The target, a bacterial addiction module toxin of the HicA family: MSSKIPAFKYREIVKRLRKLGFVLYRQGKGSHEIWRHPDGRWTTVPNHGSKTISQRTMKSILDDIGMNGDDFRNI

The starting design, an 82-residue minibinder: MSEKLTQSEEDLLEFADVQVAKVDYVADEEVSEEEQIDFVAKSMAKVIEGVTSEMSARIAAEATREMGEILVEFLERKAAAQ

Predicted structure:
Amino acid sequence: MSSKIPAFKYREIVKRLRKLGFVLYRQGKGSHEIWRHPDGRWTTVPNHGSKTISQRTMKSILDDIGMNGDDFRNI
Amino acid sequence: MSEKLTQSEEDLLEFADVQVAKVDYVADEEVSEEEQIDFVAKSMAKVIEGVTSEMSARIAAEATREMGEILVEFLERKAAAQ
Repeated sequence: MSSKIPAFKYREIVKRLRKLGFVLYRQGKGSHEIWRHPDGRWTTVPNHGSKTISQRTMKSILDDIGMNGDDFRNI
Repeated sequence: MSEKLTQSEEDLLEFADVQVAKVDYVADEEVSEEEQIDFVAKSMAKVIEGVTSEMSARIAAEATREMGEILVEFLERKAAAQ
């Protein structure tokens, strides 16, 4: 609840998703990618290059993977 | 006239695009029609929750239009006889 949502770019998010065991499953609509974990978790990551992902989107990714912002940032 | 989007308008549009991509993915997956409809409805609610009175009506409508179209498509498929 009080965990800060990291201000990350695409590259920083996908690096951490890989470390957590997620793999790029497929290209979604537009610039969005579907990332899946063997345990059934999945999330959508917009590829905006060097543009920082919005706080609301970052929170959505964290909720999808079941992790708070502090833990994700430390990966 | 076209104005530069505020940060909150940009954030809402990005978030809505993410929700559309998620819904598009769920539409293709091996989940029940009931689960698909539930997912779409919850995703749309999240987008609507992000709309504020300071936003341009056009941008707020843009953020919600695509989600509404997808939900209608799912409901129509469920209602179709064949």

The site spanned the target's strands (His32, Ile34, Trp42, Thr44), a loop (His48 to Ser54) and a helical stretch (Arg56 to Asp64). The binder laid its first helix across this surface, with Phe39 reaching in from its second helix and Glu66 from its third. All structures and outcomes here were computed, not measured, with each edit's effect inferred from a predicted interface.

The first mutant combined p.Asp11Thr and p.Asp17Tyr and was predicted to perform like the parent sequence, meaning the best design so far. Threonine rested against target Ser54 as aspartate had, while the tyrosine only grazed target His32. A new hydrogen bond from the backbone of binder Lys46 to target Arg56 brought no evident benefit, and the parent stayed.

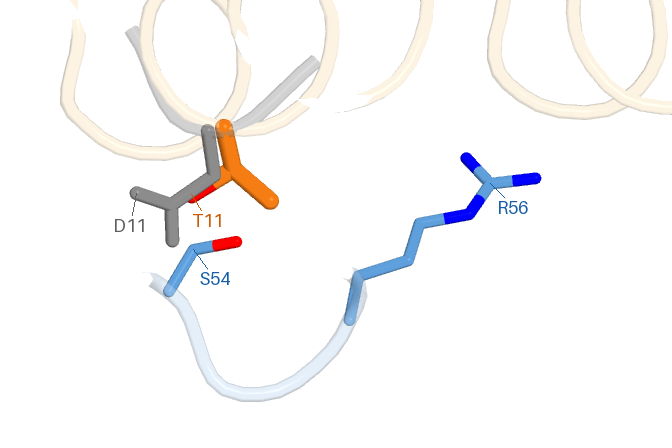
The p.Asp11Thr edit, with the old side chain in gray, the new one in orange, and target Ser54 and Arg56 in blue. Here and below, any dashes link polar atoms that lie close in one sampled model; the text goes by what most predictions agree on, which may be fewer bonds.

Introduced into the parent sequence, p.Thr52Asp and p.Thr64Ile produced a large gain in predicted binding. Neither position, one in a loop and one in the third helix, made lasting contact with the target before or after. Elsewhere, binder Phe15 picked up target Ser60, and binder Glu66 lost its salt bridge to target Lys29. These shifts do not readily explain the gain, which may reflect an effect on the binder's own fold. Both edits were carried forward.

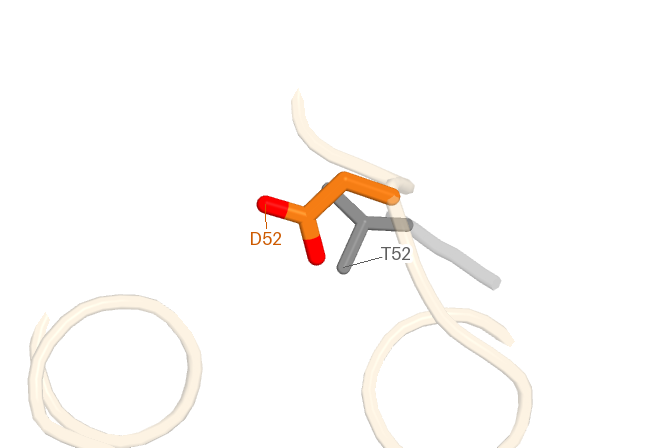
The p.Thr52Asp edit, with no target residue near enough to draw.

With p.Glu14Leu, p.Phe15Tyr and p.Ala21Asp, predicted affinity dropped sharply. The binder could no longer be placed reliably on the target. In the parent, Glu14 lay against target His48 and Ile53 and hydrogen-bonded to target Thr57 and to both the side chain and backbone of Ser54. Leucine cannot make those bonds, a plausible cause, though the other first-helix edits may have contributed.

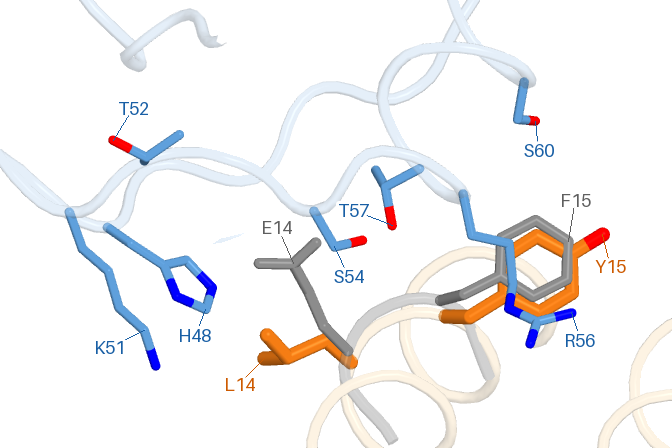
The p.Glu14Leu and p.Phe15Tyr edits among target His48, Ser54, Arg56, Thr57 and Ser60.

Together, p.Glu14Thr, p.Val20Met and p.Ala21Ser made modelled binding much weaker. Again no dependable complex emerged. Threonine can hydrogen-bond but is probably too short to reach glutamate's partners. The other edits altered residues that had touched target Lys29 and His32, so the cause remained uncertain.

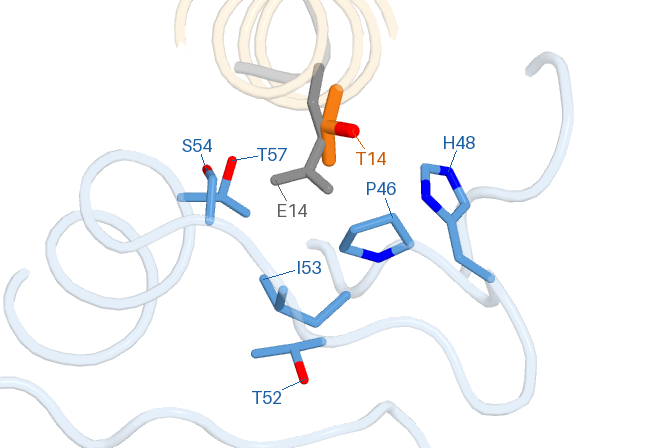
The p.Glu14Thr edit beside target His48, Ile53, Ser54 and Thr57.

Against this target, the mutant carrying p.Leu13Lys and p.Gln36Met was predicted to be about as good a binder as the parent sequence. These positions, in the first and second helices, had no stable target contact with either side chain. Neither edit was kept.

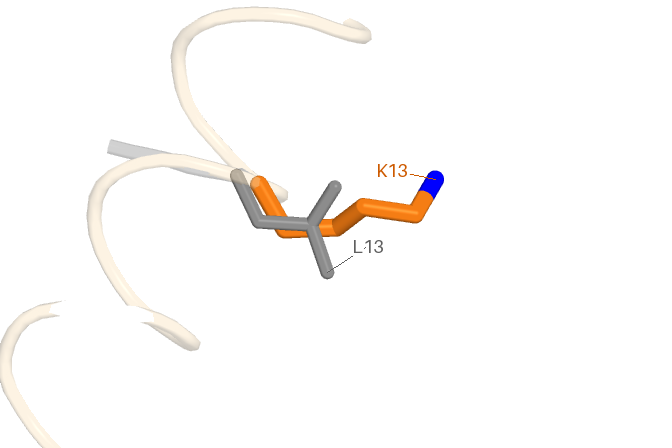
The p.Leu13Lys edit, with no target residue within drawing range.

When p.Asp11Leu, p.Glu14Val and p.Asp17Glu were assessed, the binder fell far short of the parent in predicted binding. Its placement on the target became uncertain. Positions 11 and 17 had already tolerated other edits, which pointed suspicion at Val14, a side chain with no polar group to offer target Ser54 or Thr57.

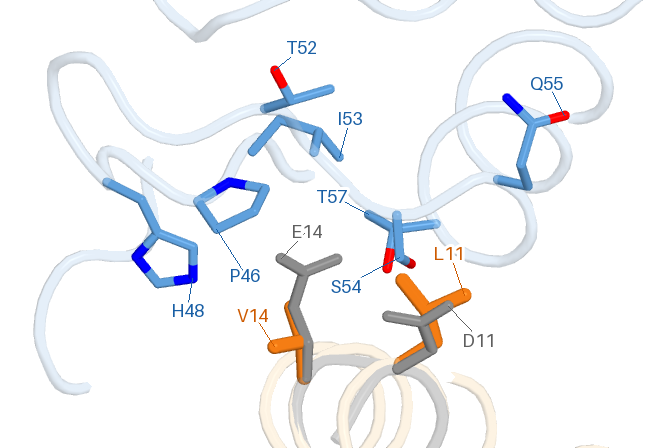
The p.Glu14Val and p.Asp11Leu edits laid onto the parent's pose, near target His48, Ser54 and Thr57.

Adding p.Asp11Asn and p.Ala21Leu produced a large loss in computed binding. Asn11 still touched target Ser54. Where Ala21 had met only target His32, leucine also reached Gly28, Ile34 and Thr44. Although other contacts formed, binder Phe15, Val20 and Tyr25 lost their contacts with target Ser60, Lys29 and Arg26, respectively. A larger side chain can touch more residues while seating the helix less well, and that may have happened here.

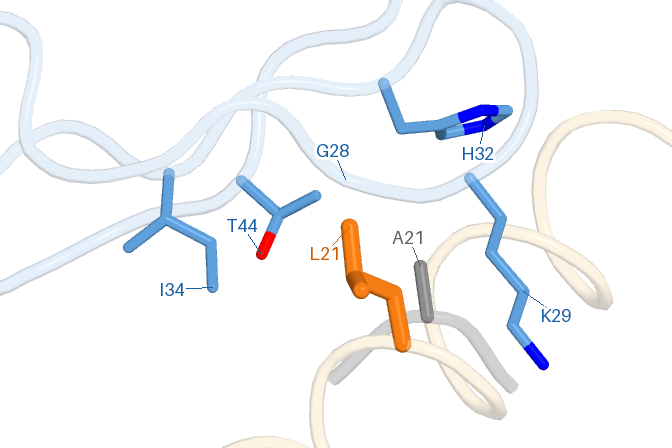
The p.Ala21Leu edit among target Gly28, Lys29, His32, Ile34 and Thr44.

For p.Phe15Asp with p.Asp17His, expected affinity was far down. His17 settled against target His32, and binder Lys22 gained a hydrogen bond to target Ser60. However, the Phe15 ring had covered target Arg56 and Ser60, whereas aspartate only skimmed Arg56 and Thr57. Arginine offers a long chain and a flat end for a ring to lie against, and losing that fit probably hurt.

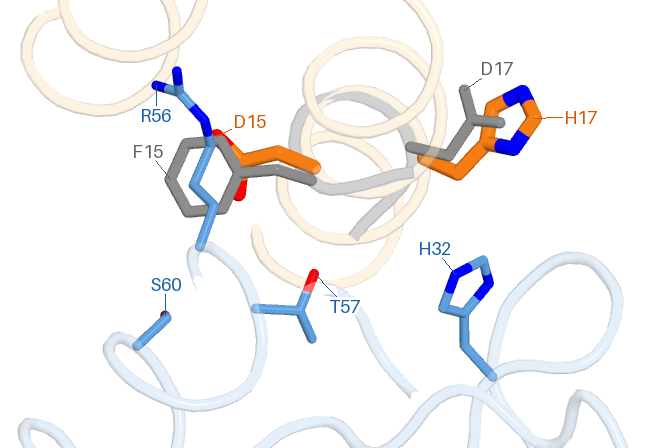
The p.Phe15Asp and p.Asp17His edits with target His32, Arg56, Thr57 and Ser60.

The pair p.Leu12Phe and p.Asp28Glu made predicted binding no different. Two glancing contacts became firmer, as Phe12 leaned on target Arg56 and the longer Glu28 formed a salt bridge with target Arg26. Such contacts may add little when exposed to water, and the parent was retained.

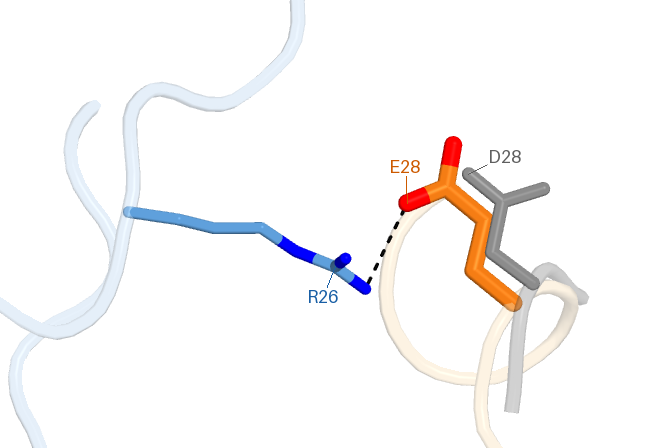
The p.Asp28Glu edit next to target Arg26.

The mutant with p.Asp11Pro, p.Leu12Ala and p.Glu14Asp was modelled as a far worse binder than the parent sequence. No trustworthy bound arrangement was found. Aspartate keeps glutamate's charge but is one carbon shorter, suggesting that reach matters at position 14. Proline could also have disturbed the first helix.

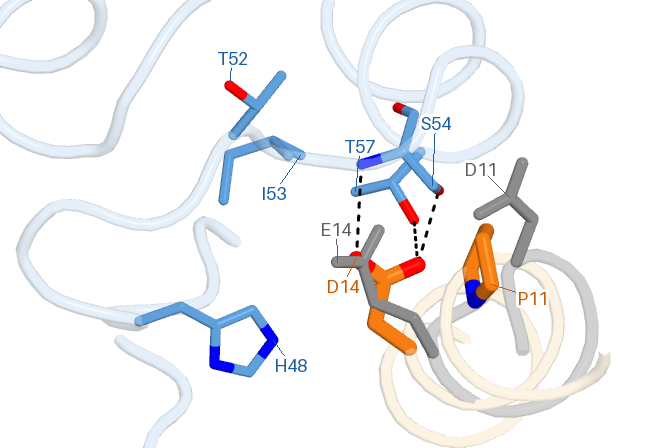
The p.Glu14Asp and p.Asp11Pro edits near target His48, Ile53, Ser54 and Thr57.

Assessed together, p.Asp17Lys and p.Tyr25Trp left the binder far behind the parent in predicted affinity. Lys17 only brushed target His32, like the aspartate before it. Tryptophan retained the tyrosine's packing against target Tyr25, Arg26, Ile34 and Trp42, but binder Glu29 lost its salt bridge to target Arg26. The bulkier ring may have disturbed that pairing, or Lys17 may have been unwelcome near target Lys29. The contacts did not settle which.

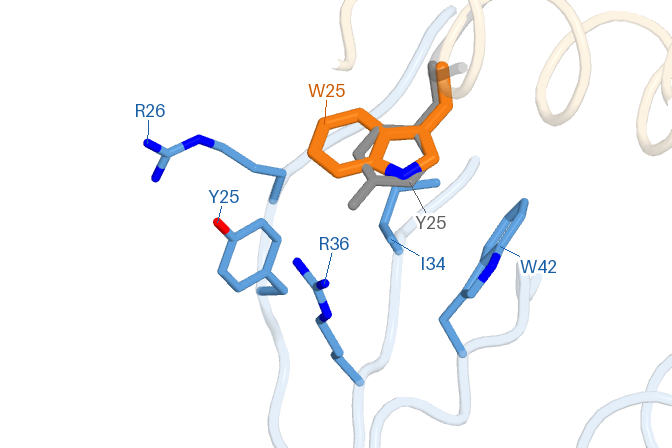
The binder's p.Tyr25Trp edit among target Tyr25, Arg26, Ile34, Arg36 and Trp42.

Placed in the parent sequence, p.Asp17Val and p.Ala21Ile caused a steep loss in modelled binding. Both new side chains pressed on target His32, while binder Val18 lost that residue and binder Val20 lost target Lys29. A new salt bridge from binder Glu10 to target Lys51 did not compensate. Crowding at position 21 was again a reasonable reading.

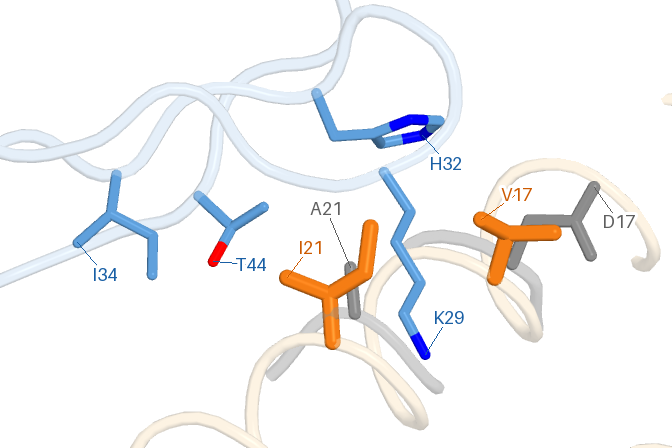
The p.Ala21Ile and p.Asp17Val edits beside target Lys29, His32, Ile34 and Thr44.

With p.Val18Asp, p.Gln36Phe and p.Ser56Thr, predicted affinity stayed flat. Val18 had nestled against target His32, Thr44 and Pro46. Aspartate kept the His32 contact, added a backbone hydrogen bond to it and hydrogen-bonded to Thr44, so polar interactions apparently stood in for lost packing. The other two positions stayed off the interface, and none of the edits was adopted.

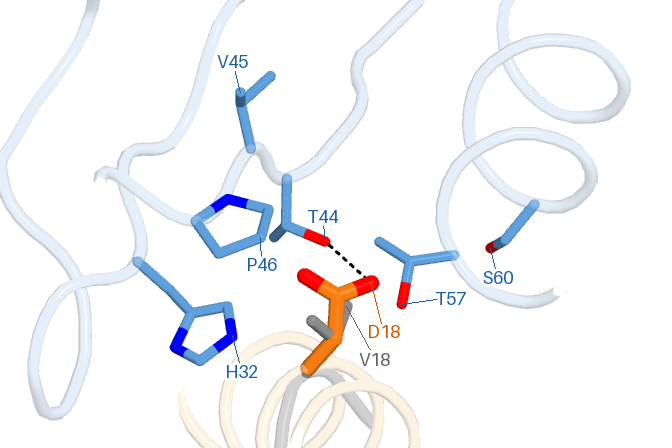
The p.Val18Asp edit among target His32, Thr44, Pro46 and Thr57.

Combining p.Val26Phe, p.Asp28Ser and p.Val31Pro made predicted binding stronger. Phe26 met target Trp42, as valine had, but offered a broader aromatic surface. Ser28 hydrogen-bonded to target Arg26, which aspartate had scarcely reached. Pro31 stayed clear of the target, like the valine it replaced, but may have stiffened the loop after the first helix. Any of these could have helped, and all three entered the parent sequence.

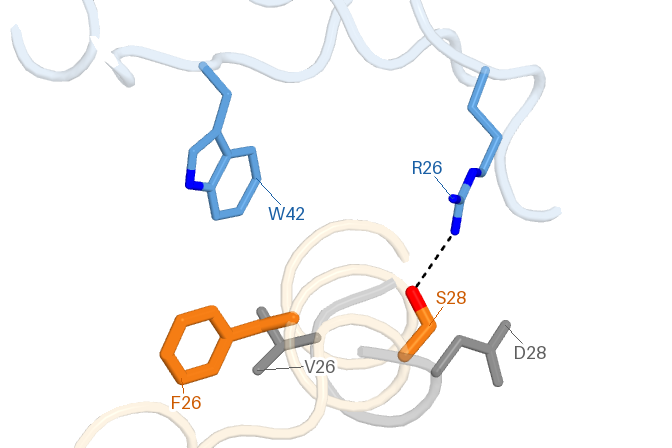
The p.Val26Phe and p.Asp28Ser edits with target Arg26 and Trp42.

The p.Ala21Leu and p.Phe39Ile mutant was computed to be a much poorer binder than this new parent. Leucine again spread from target His32 onto Ile34 and Thr44, and binder Val20 again lost target Lys29. Ile39 still touched target Trp42. The repeated pattern implicated bulk at position 21, although removing the ring at 39 may have cost something too.

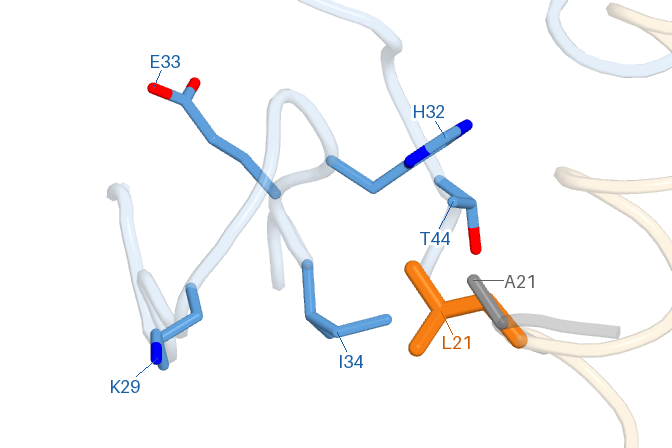
The p.Ala21Leu edit near target Lys29, His32, Ile34 and Thr44.

On assessment of p.Asp17Asn and p.Val18Leu, the binder was predicted to match the parent, which stayed in place. Asn17 remained at the fringe of target His32. Leu18 held on to target His32 and Thr44 and traded Pro46 for Thr57, another sign that this position could accommodate different side chains.

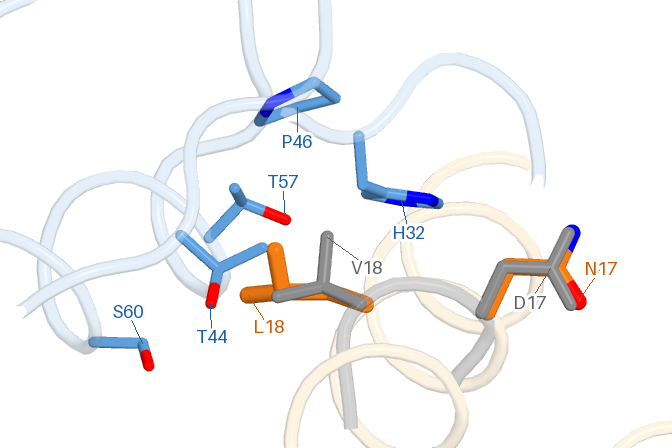
The p.Val18Leu and p.Asp17Asn edits with target His32, Thr44, Pro46 and Thr57.

Introducing p.Asp11Ala, p.Phe15Asp and p.Glu29Arg produced a large loss in expected binding. Ala11 shifted from target Ser54 to Arg56, and Asp15 replaced the ring's packing on Arg56 with a salt bridge. Glu29 had paired with target Arg26 and Arg36, whereas Arg29 lost both and merely grazed target Trp42. Binder Tyr25 and Phe26 also came away from target Arg26 and Trp42, respectively. Charge repulsion and the missing ring were both plausible causes.

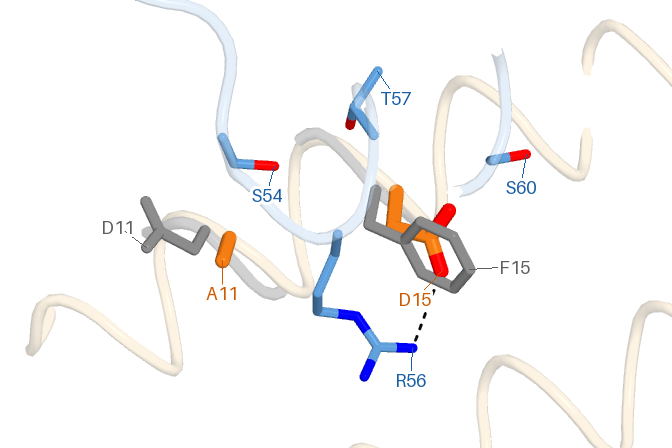
The p.Phe15Asp and p.Asp11Ala edits near target Ser54, Arg56, Thr57 and Ser60.

For p.Ala21Gln, p.Lys22Gln and p.Phe39Met, predicted affinity went down. Gln21 added a hydrogen bond to the backbone of target Lys29, but binder Val18 and Val20 lost target His32 and Lys29, again suggesting crowding. Gln22 stayed against target Trp42 and Thr44, while lysine's salt bridge to target Asp64 became a hydrogen bond, probably a weaker link. Met39 preserved the contact with target Trp42.

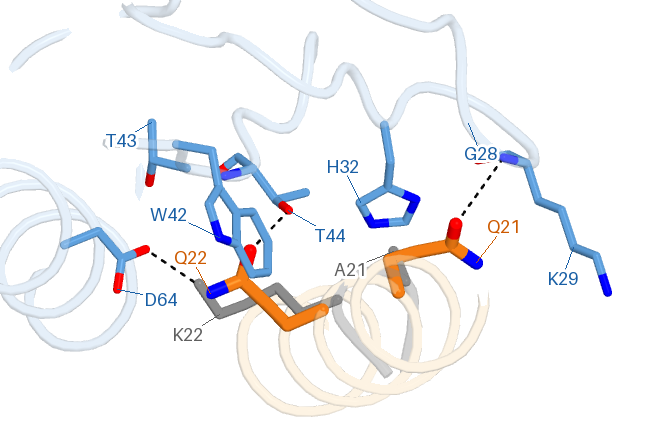
The p.Lys22Gln and p.Ala21Gln edits among target Lys29, His32, Trp42, Thr44 and Asp64.

The best design overall carried p.Val26Phe, p.Asp28Ser, p.Val31Pro, p.Thr52Asp and p.Thr64Ile. It was predicted to bind far better than the starting design, with a confidently modelled interface.

Its sequence: MSEKLTQSEEDLLEFADVQVAKVDYFASEEPSEEEQIDFVAKSMAKVIEGVDSEMSARIAAEAIREMGEILVEFLERKAAAQ

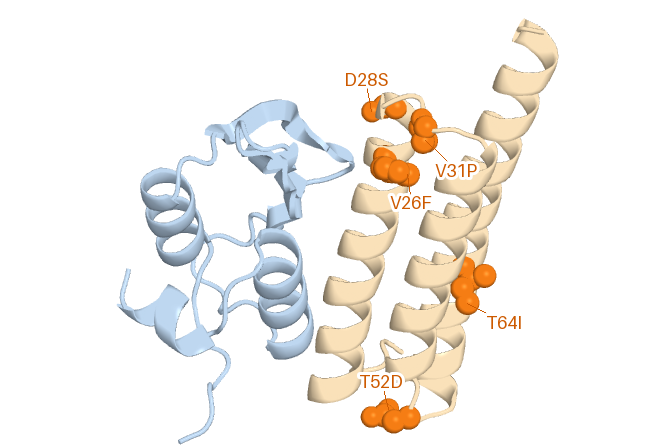
The whole final complex, with the target in pale blue, the binder in pale orange, and side chains that differ from the start as orange spheres.

The predictions favored a binder whose first helix presented glutamate at 14 to target Ser54 and Thr57, phenylalanine at 15 to target Arg56, and a small alanine at 21 to target His32. Further along, binder Lys22 paired with target Asp64, and the rings of binder Tyr25, Phe26 and Phe39 gathered around target Trp42. Binder Ser28 and Glu29 gave target Arg26 polar and acidic partners, with Glu29 also reaching target Arg36. Away from the interface, the binder's Asp52 and Ile64 were favored as a pair, and Pro31 as part of its trio. Binder position 18 accepted valine, leucine or aspartate.

The predictions argued most consistently against replacing the binder's Glu14 or Phe15 or enlarging its Ala21. With less evidence, they also disfavored tryptophan at binder position 25, a positive charge at 29 and loss of the charge at 22. All of these edits came with others, so the patterns that recurred across mutants are the safest guide.